Designing a nanobody against elongation factor P

The target was a protein from Sphingomonadales annotated as elongation factor P, possibly a single domain of it. Its site spanned strands and loops, mixing hydrophobic side chains with acidic, basic and polar ones.

Target sequence: MPILVAAVCLAAPAPALSQSGAPLTTLPVGRYQCSLPGDAGGAAWVPIEELRFSIKNASRYLSPQGDGTYLMRGKELVFTRGPLKDQRFQRMGTSILRKIGVDGSLSRLRCVRTGPLQ

Starting nanobody (VHH): QVQLVESGGGLVQAGGSLTLSCVASGRISDFQYVGWFRQAPGKEREFVAAIKLSNGSTNYADSVKGRFTISRDDAKNTVYLQMNSLKPEETAVYYCAASYIGASTVIEEYYKYWGQGTQVTVSS

Folding the sequences together gives this model.
């Protein structure tokens, strides 16, 4: 008499789309300056002065053109209101933000924390 | 250094078409706005068209609506201005301009980066 072993297929639960959000975090308080790599014969970094900002607290930033709000979700910074609205950055390690271009690709444009609020 | 370079200008007969191109030494996709301005001899520079890169929305001067189209190709790092049904009064130097910031596509002062321009001449 052959023994039939019923294989119980354990279906892994499909990941719910609403479960996958990255945790909200904050960006360190302080001043940030943004730059592009320079030419080989010139400065190593070329500032983009109009992009500079300061992180005031867990949700707010200041810039020369006004203030606004941001979110950090995992490693992604998104500006949600104000002069920088819709700009996106990826946090690289502890102190470098790299711009995410509107095409979704990572840029050589970076912002780094340069000091405390004044 | 961020640079913008226009090309595609030239001589065309009235009713004809030209395509202008704007290429950046950096990435076009890093800007918030790219726009086109023009300056006819003896006139102030005026807005022509712009695109907000984050969402693709466009804005046109009333004088060019329905005849000009701004578009982009991120793979070629290029913004285009397709100009159809050209009129002699559209003879001008056309400038590409870009901005990392701003709330408006039409305000020239928000555009911090400018090309040197390309001549468009529309003959009658």
């Amino acid at each position: 008499m052959p023994i039939l072993v019923a294989a119980v297929c354990l279906a892994a639960p499909a990941p719910a789309l609403s479960q996958s959000g990255a945790p909200l975090t904050t960006l360190p308080v302080g001043r940030y300056q943004c730059s592009l790599p320079g030419d080989a014969g010139g400065a190593a970094w070329v500032p983009i002065e109009e992009l500079r900002f300061s992180i005031k607290n867990a949700s707010r930033y200041l810039s020369p053109q006004g203030d606004g709000t941001y979110l950090m979700r995992g490693k992604e910074l998104v500006f949600t209101r104000g002069p920088l609205k819709d700009q996106r950055f990826q946090r690289m390690g502890t102190s470098i933000l790299r711009k995410i271009g509107v095409d979704g690709s990572l840029s050589r444009l970076r912002c780094v924390r340069t000091g405390p609020l004044q | 250094q961020v640079q913008l370079v226009e090309s595609g200008g030239g001589l065309v007969q009235a009713g004809g078409s030209l395509t202008l191109s704007c290429v950046a030494s950096g990435r076009i996709s890093d800007f918030q706005y790219v726009g086109w301005f023009r300056q006819a001899p003896g006139k102030e520079r005026e807005f022509v068209a712009a695109i907000k890169l984050s969402n693709g929305s466009t804005n046109y001067a009333d004088s060019v609506k329905g005849r000009f189209t701004i578009s982009r190709d991120d793979a070629k790092n290029t913004v285009y201005l397709q100009m159809n049904s050209l009129k002699p009064e559209e003879t001008a130097v056309y400038y590409c301009a870009a901005s990392y910031i701003g709330a408006s596509t039409v305000i020239e002062e928000y555009y911090k980066y400018w090309g040197q321009g390309t001549q468009v001449t529309v003959s009658s």

All structures and outcomes here were predicted by computation, and none came from an experiment. Residues are numbered sequentially along each chain, without an antibody numbering scheme. Each mutant was made from, and compared with, the best design so far, called the parent sequence.

1. Y100T edited CDR3, where Tyr100 lay against the target's Ile48, Glu50, Leu51 and Leu109 and hydrogen-bonded through its backbone to Gln87. Predicted binding was far weaker. The mutant could not be placed reliably on the target, probably because threonine is too short to cover this largely hydrophobic patch.

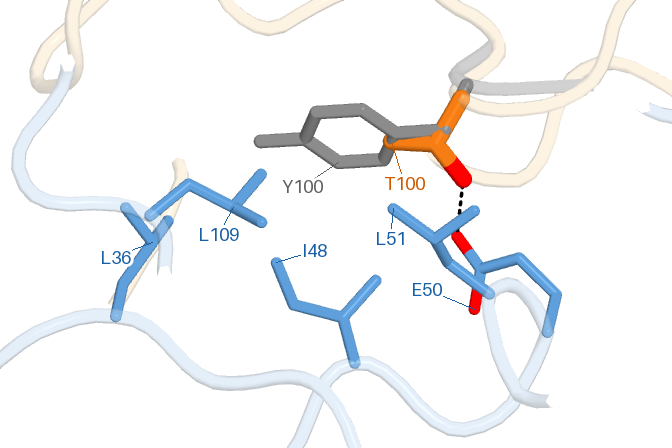
Y100T beside target Leu36, Ile48, Glu50, Leu51 and Leu109, with the old side chain gray, the new one orange and target residues blue. Throughout, dashed lines are the polar contacts of just the one model drawn; the description keeps to bonds found in a majority of the models.

2. Y100G removed the same ring, while K112L replaced a CDR3 lysine that grazed the target's Glu50. This mutant was a much poorer predicted binder, with no dependable pose. Losing the ring could have been enough, though the two edits were not separated.

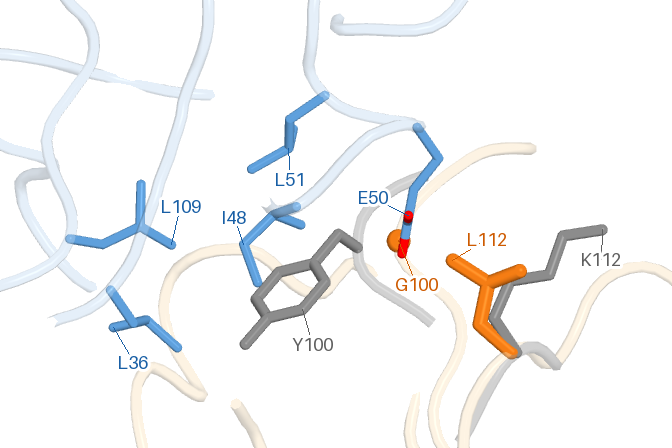
Y100G with K112L, overlaid on the parent pose near target Ile48, Glu50, Leu51 and Leu109.

3. S29Y enlarged a CDR1 serine that touched the target's Gly101 and Asp103 and shared a backbone hydrogen bond with Val102. Predicted binding was essentially unchanged, and the parent sequence stayed. Tyr29 kept that bond and rested on Val102 and Asp103, while binder Arg27 lost its bond to target Leu106. The position apparently had room for a ring but gained nothing from it.

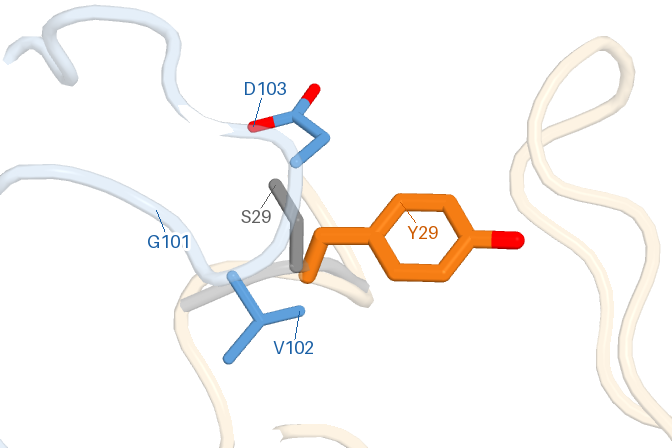
S29Y beside target Gly101, Val102 and Asp103.

4. D30Q altered the CDR1 aspartate that leaned on the target's Lys99 and hydrogen-bonded to Ser107. The result was much weaker predicted binding. No trustworthy pose emerged; glutamine is longer and neutral, and so may have suited neither the spacing to Ser107 nor the charge of Lys99.

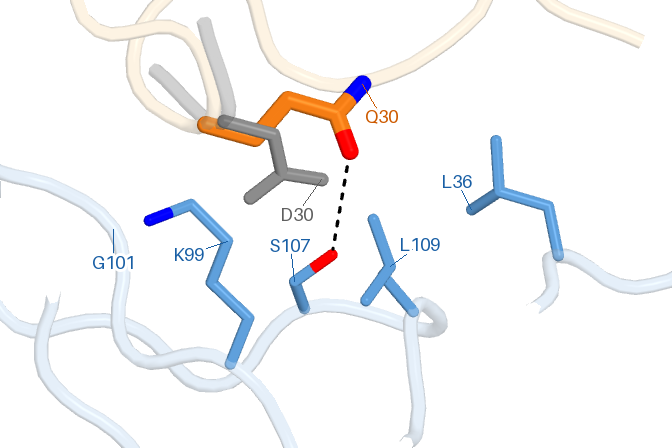
D30Q near target Lys99, Ser107 and Leu109.

5. S54G trimmed a CDR2 serine that only brushed the target's Asp86 and Val102. The mutant was a comparable predicted binder and was not kept. Gly54 still skimmed Val102, suggesting that the hydroxyl had contributed little.

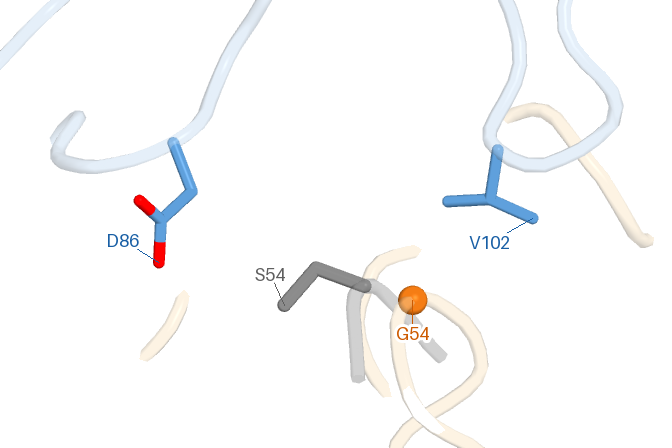
S54G near target Asp86 and Val102.

6. D30R reversed the charge of the binder residue that met the target's Lys99 and Ser107. Predicted binding became far weaker, and the pose was uncertain. Repulsion from Lys99 was plausible, but since neutral glutamine had also fared badly, losing the short acidic side chain was the simpler explanation.

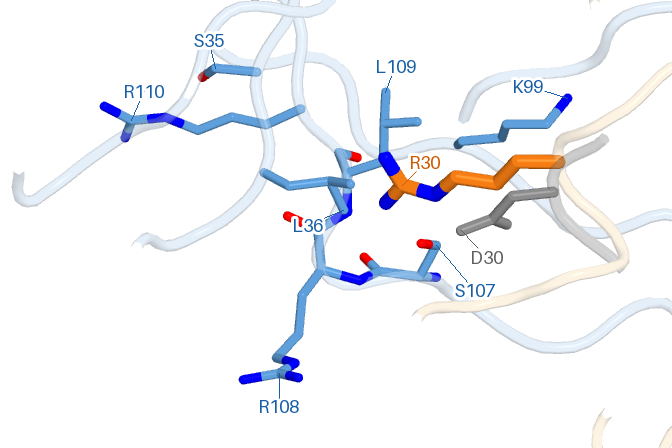
D30R overlaid on the parent pose near target Lys99, Ser107, Arg108 and Leu109.

7. S54R lengthened the serine at the edge of the target's Asp86 and Val102, and Y100E replaced the ring on Ile48, Leu51 and Leu109. Together they made a far poorer predicted binder. No convincing complex formed, and this mutant alone could not show which edit was responsible.

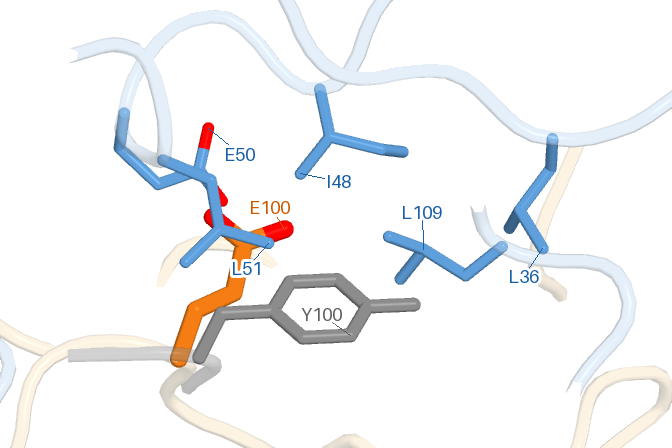
The Y100E edit of this mutant, overlaid on the parent pose near target Ile48, Glu50, Leu51 and Leu109.

8. Y100E alone put an acid where tyrosine had met the target's hydrophobic patch and Glu50. Predicted binding was again much weaker, with no settled pose, so this edit sufficed to explain mutant 7. A carboxylate would probably be ill suited both to the leucines and to another acid.

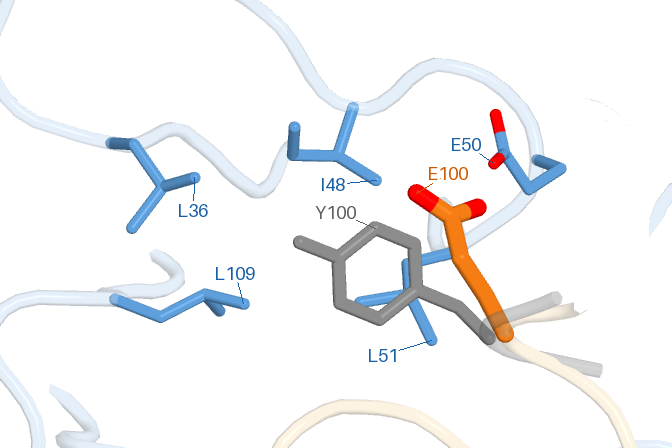
Y100E overlaid on the parent pose near target Ile48, Glu50, Leu51 and Leu109.

9. S54R alone changed the serine that lightly touched the target's Asp86 and Val102. Predicted binding stayed about level, so the parent sequence remained. Arg54 contacted both residues and hydrogen-bonded to the Asp86 backbone. However, binder Lys52 lost its salt bridge to Asp86, and binder Arg27 and Gln32 lost bonds to the backbones of target Leu106 and Lys85, respectively. Gains and losses may have cancelled.

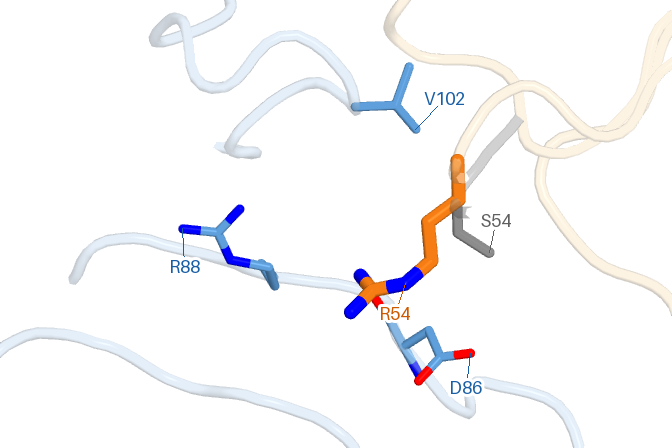
S54R near target Asp86, Arg88 and Val102.

10. F31L changed a CDR1 ring in marginal contact with the target's Val102, and I101V shortened a CDR3 residue lying on Glu50 and Gln65. The pair gave a poorer predicted binder whose placement was unreliable. Smaller side chains might have loosened either the interface or the nanobody's own loops; neither edit was tested alone.

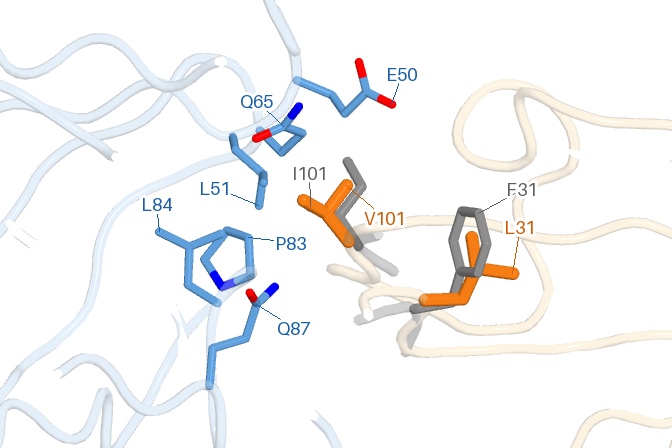
I101V, made together with F31L, near target Glu50, Leu51, Gln65, Pro83 and Leu84.

11. D30S replaced the aspartate facing the target's Lys99 and Ser107, and Y100K replaced the ring on Ile48, Leu51 and Leu109. Far weaker predicted binding followed, without a credible pose. Both positions had already proved sensitive, so either edit could have been responsible.

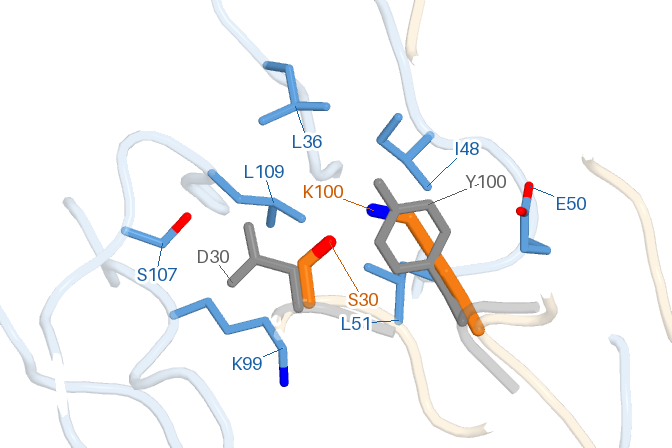
Y100K and D30S overlaid on the parent pose near target Ile48, Leu51, Lys99, Ser107 and Leu109.

12. Y100E and I101R put charges in place of the tyrosine on the target's hydrophobic patch and the isoleucine against Glu50 and Gln65. The mutant was a much poorer predicted binder and had no clear pose. Arginine might in principle pair with Glu50, but it did not rescue Y100E.

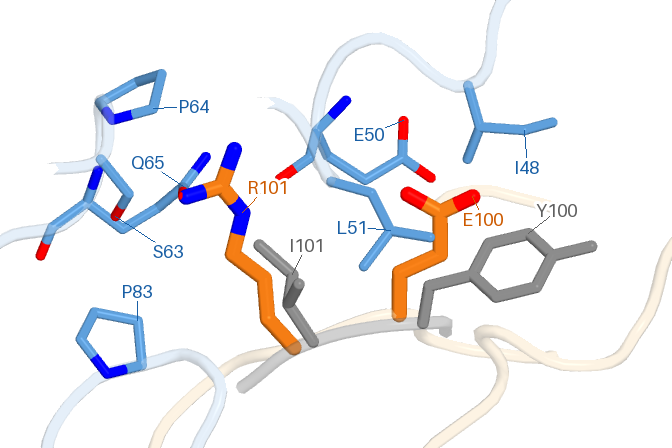
I101R and Y100E overlaid on the parent pose near target Ile48, Glu50, Leu51 and Gln65.

13. R27S shortened a CDR1 arginine that formed a salt bridge with the target's Asp103, hydrogen-bonded to Ser105 and the Leu106 backbone, and lay on Ser107. Predicted binding was far stronger, and this mutant became the parent sequence. Ser27 made no lasting contact, but the interface shifted. Binder Asp30 gained contact with target Leu109, binder Gln32 bonded to the target's Pro83 backbone, and binder Ser54 settled on target Asp86. Binder Ser29 and Leu53 lost their bond and packing with target Val102, and binder Tyr100 left target Glu50. Despite its many contacts, the arginine may have held the nanobody in a less favorable position.

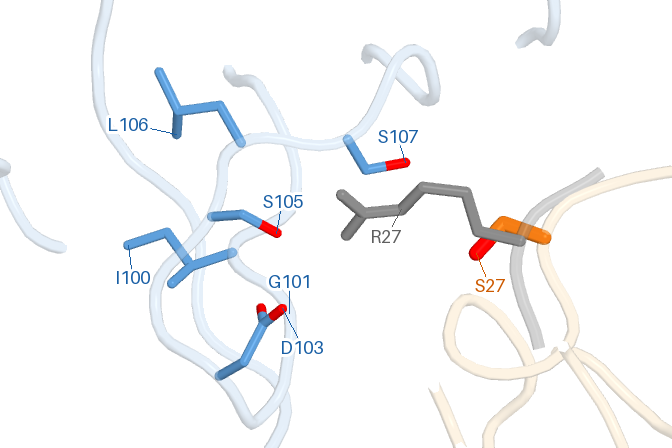
R27S near target Asp103, Ser105, Leu106 and Ser107.

14. S29D edited a serine that now only grazed the target's Lys99. The mutant was a better predicted binder and was carried forward with R27S. Asp29 touched Lys99 just as faintly, so contacts did not explain the gain, although longer-range attraction to the lysine was possible.

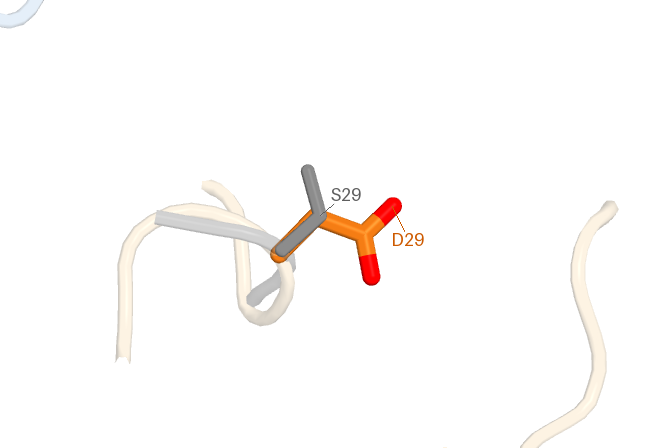
S29D, with no target residue close enough to be drawn.

15. K112E reversed the charge of a CDR3 lysine that by now rested on the target's Glu50. Predicted binding was much weaker. The nanobody had no reliable placement, consistent with losing a favorable positive charge and bringing two acids together.

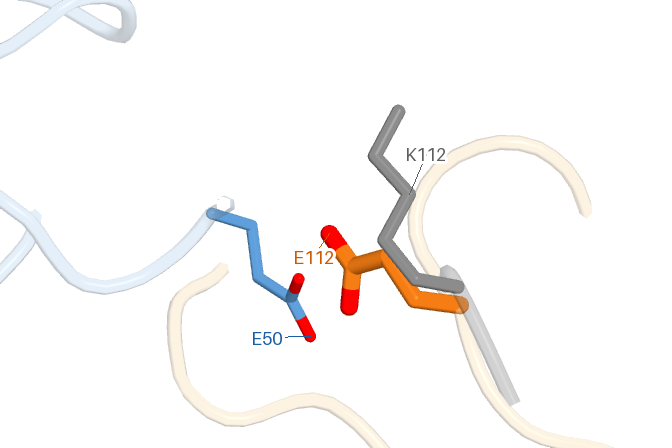
K112E beside target Glu50.

16. K52V replaced the CDR2 lysine that salt-bridged to the target's Asp86 and bonded to the Lys85 backbone, while S54P replaced the serine lying on Asp86. Predicted binding was stronger, and both edits were kept. Val52 had no persistent contact, whereas Pro54 sat against Asp86 and Gln87. Binder Asp29 now touched target Val102 and bonded to its backbone, despite nearing the like charge of Asp103. Binder Gln32 and Ala103 lost their links to target Pro83, and binder Ile101 stopped packing against target Gln65. Proline may have stiffened CDR2 usefully, but neither edit could be credited alone.

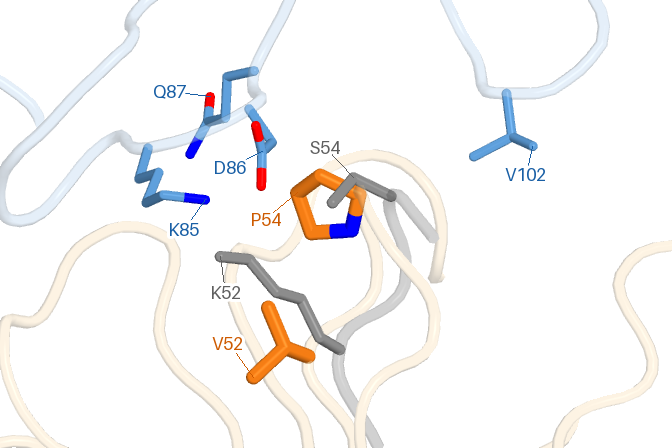
S54P and K52V near target Lys85, Asp86, Gln87 and Val102.

Mutant 16, carrying R27S, S29D, K52V and S54P, was the best overall. It was a far better predicted binder than the starting design, and its interface was modelled with confidence.

Final sequence: QVQLVESGGGLVQAGGSLTLSCVASGSIDDFQYVGWFRQAPGKEREFVAAIVLPNGSTNYADSVKGRFTISRDDAKNTVYLQMNSLKPEETAVYYCAASYIGASTVIEEYYKYWGQGTQVTVSS

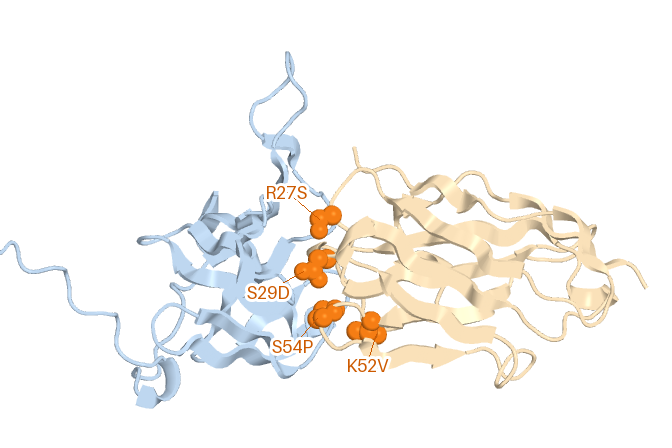
The final complex, with the target pale blue, the binder pale orange and side chains that differ from the start as orange spheres.

The predictions favored an aromatic ring at binder position 100, covering the target's Ile48, Leu51 and Leu109, and a short acid at position 30, beside target Lys99 and Ser107. Tyr100 and Asp30 tolerated none of the replacements tried. They also favored lysine over an acid at binder position 112, facing target Glu50.

Other contacts in the final model had less direct support. Binder Ile101 lay on target Glu50, Leu51, Pro83 and Leu84; binder Gln32 bonded to target Lys85 and Gln87; and binder Asn55 and Tyr113 bonded to target Asp86 and Glu50, respectively.

At the edges, the predictions favored serine over arginine at binder position 27, aspartate at 29, and valine at 52 together with proline at 54. They argued against small or charged residues at 100, longer ones at 30, and keeping a side chain merely because it formed a salt bridge.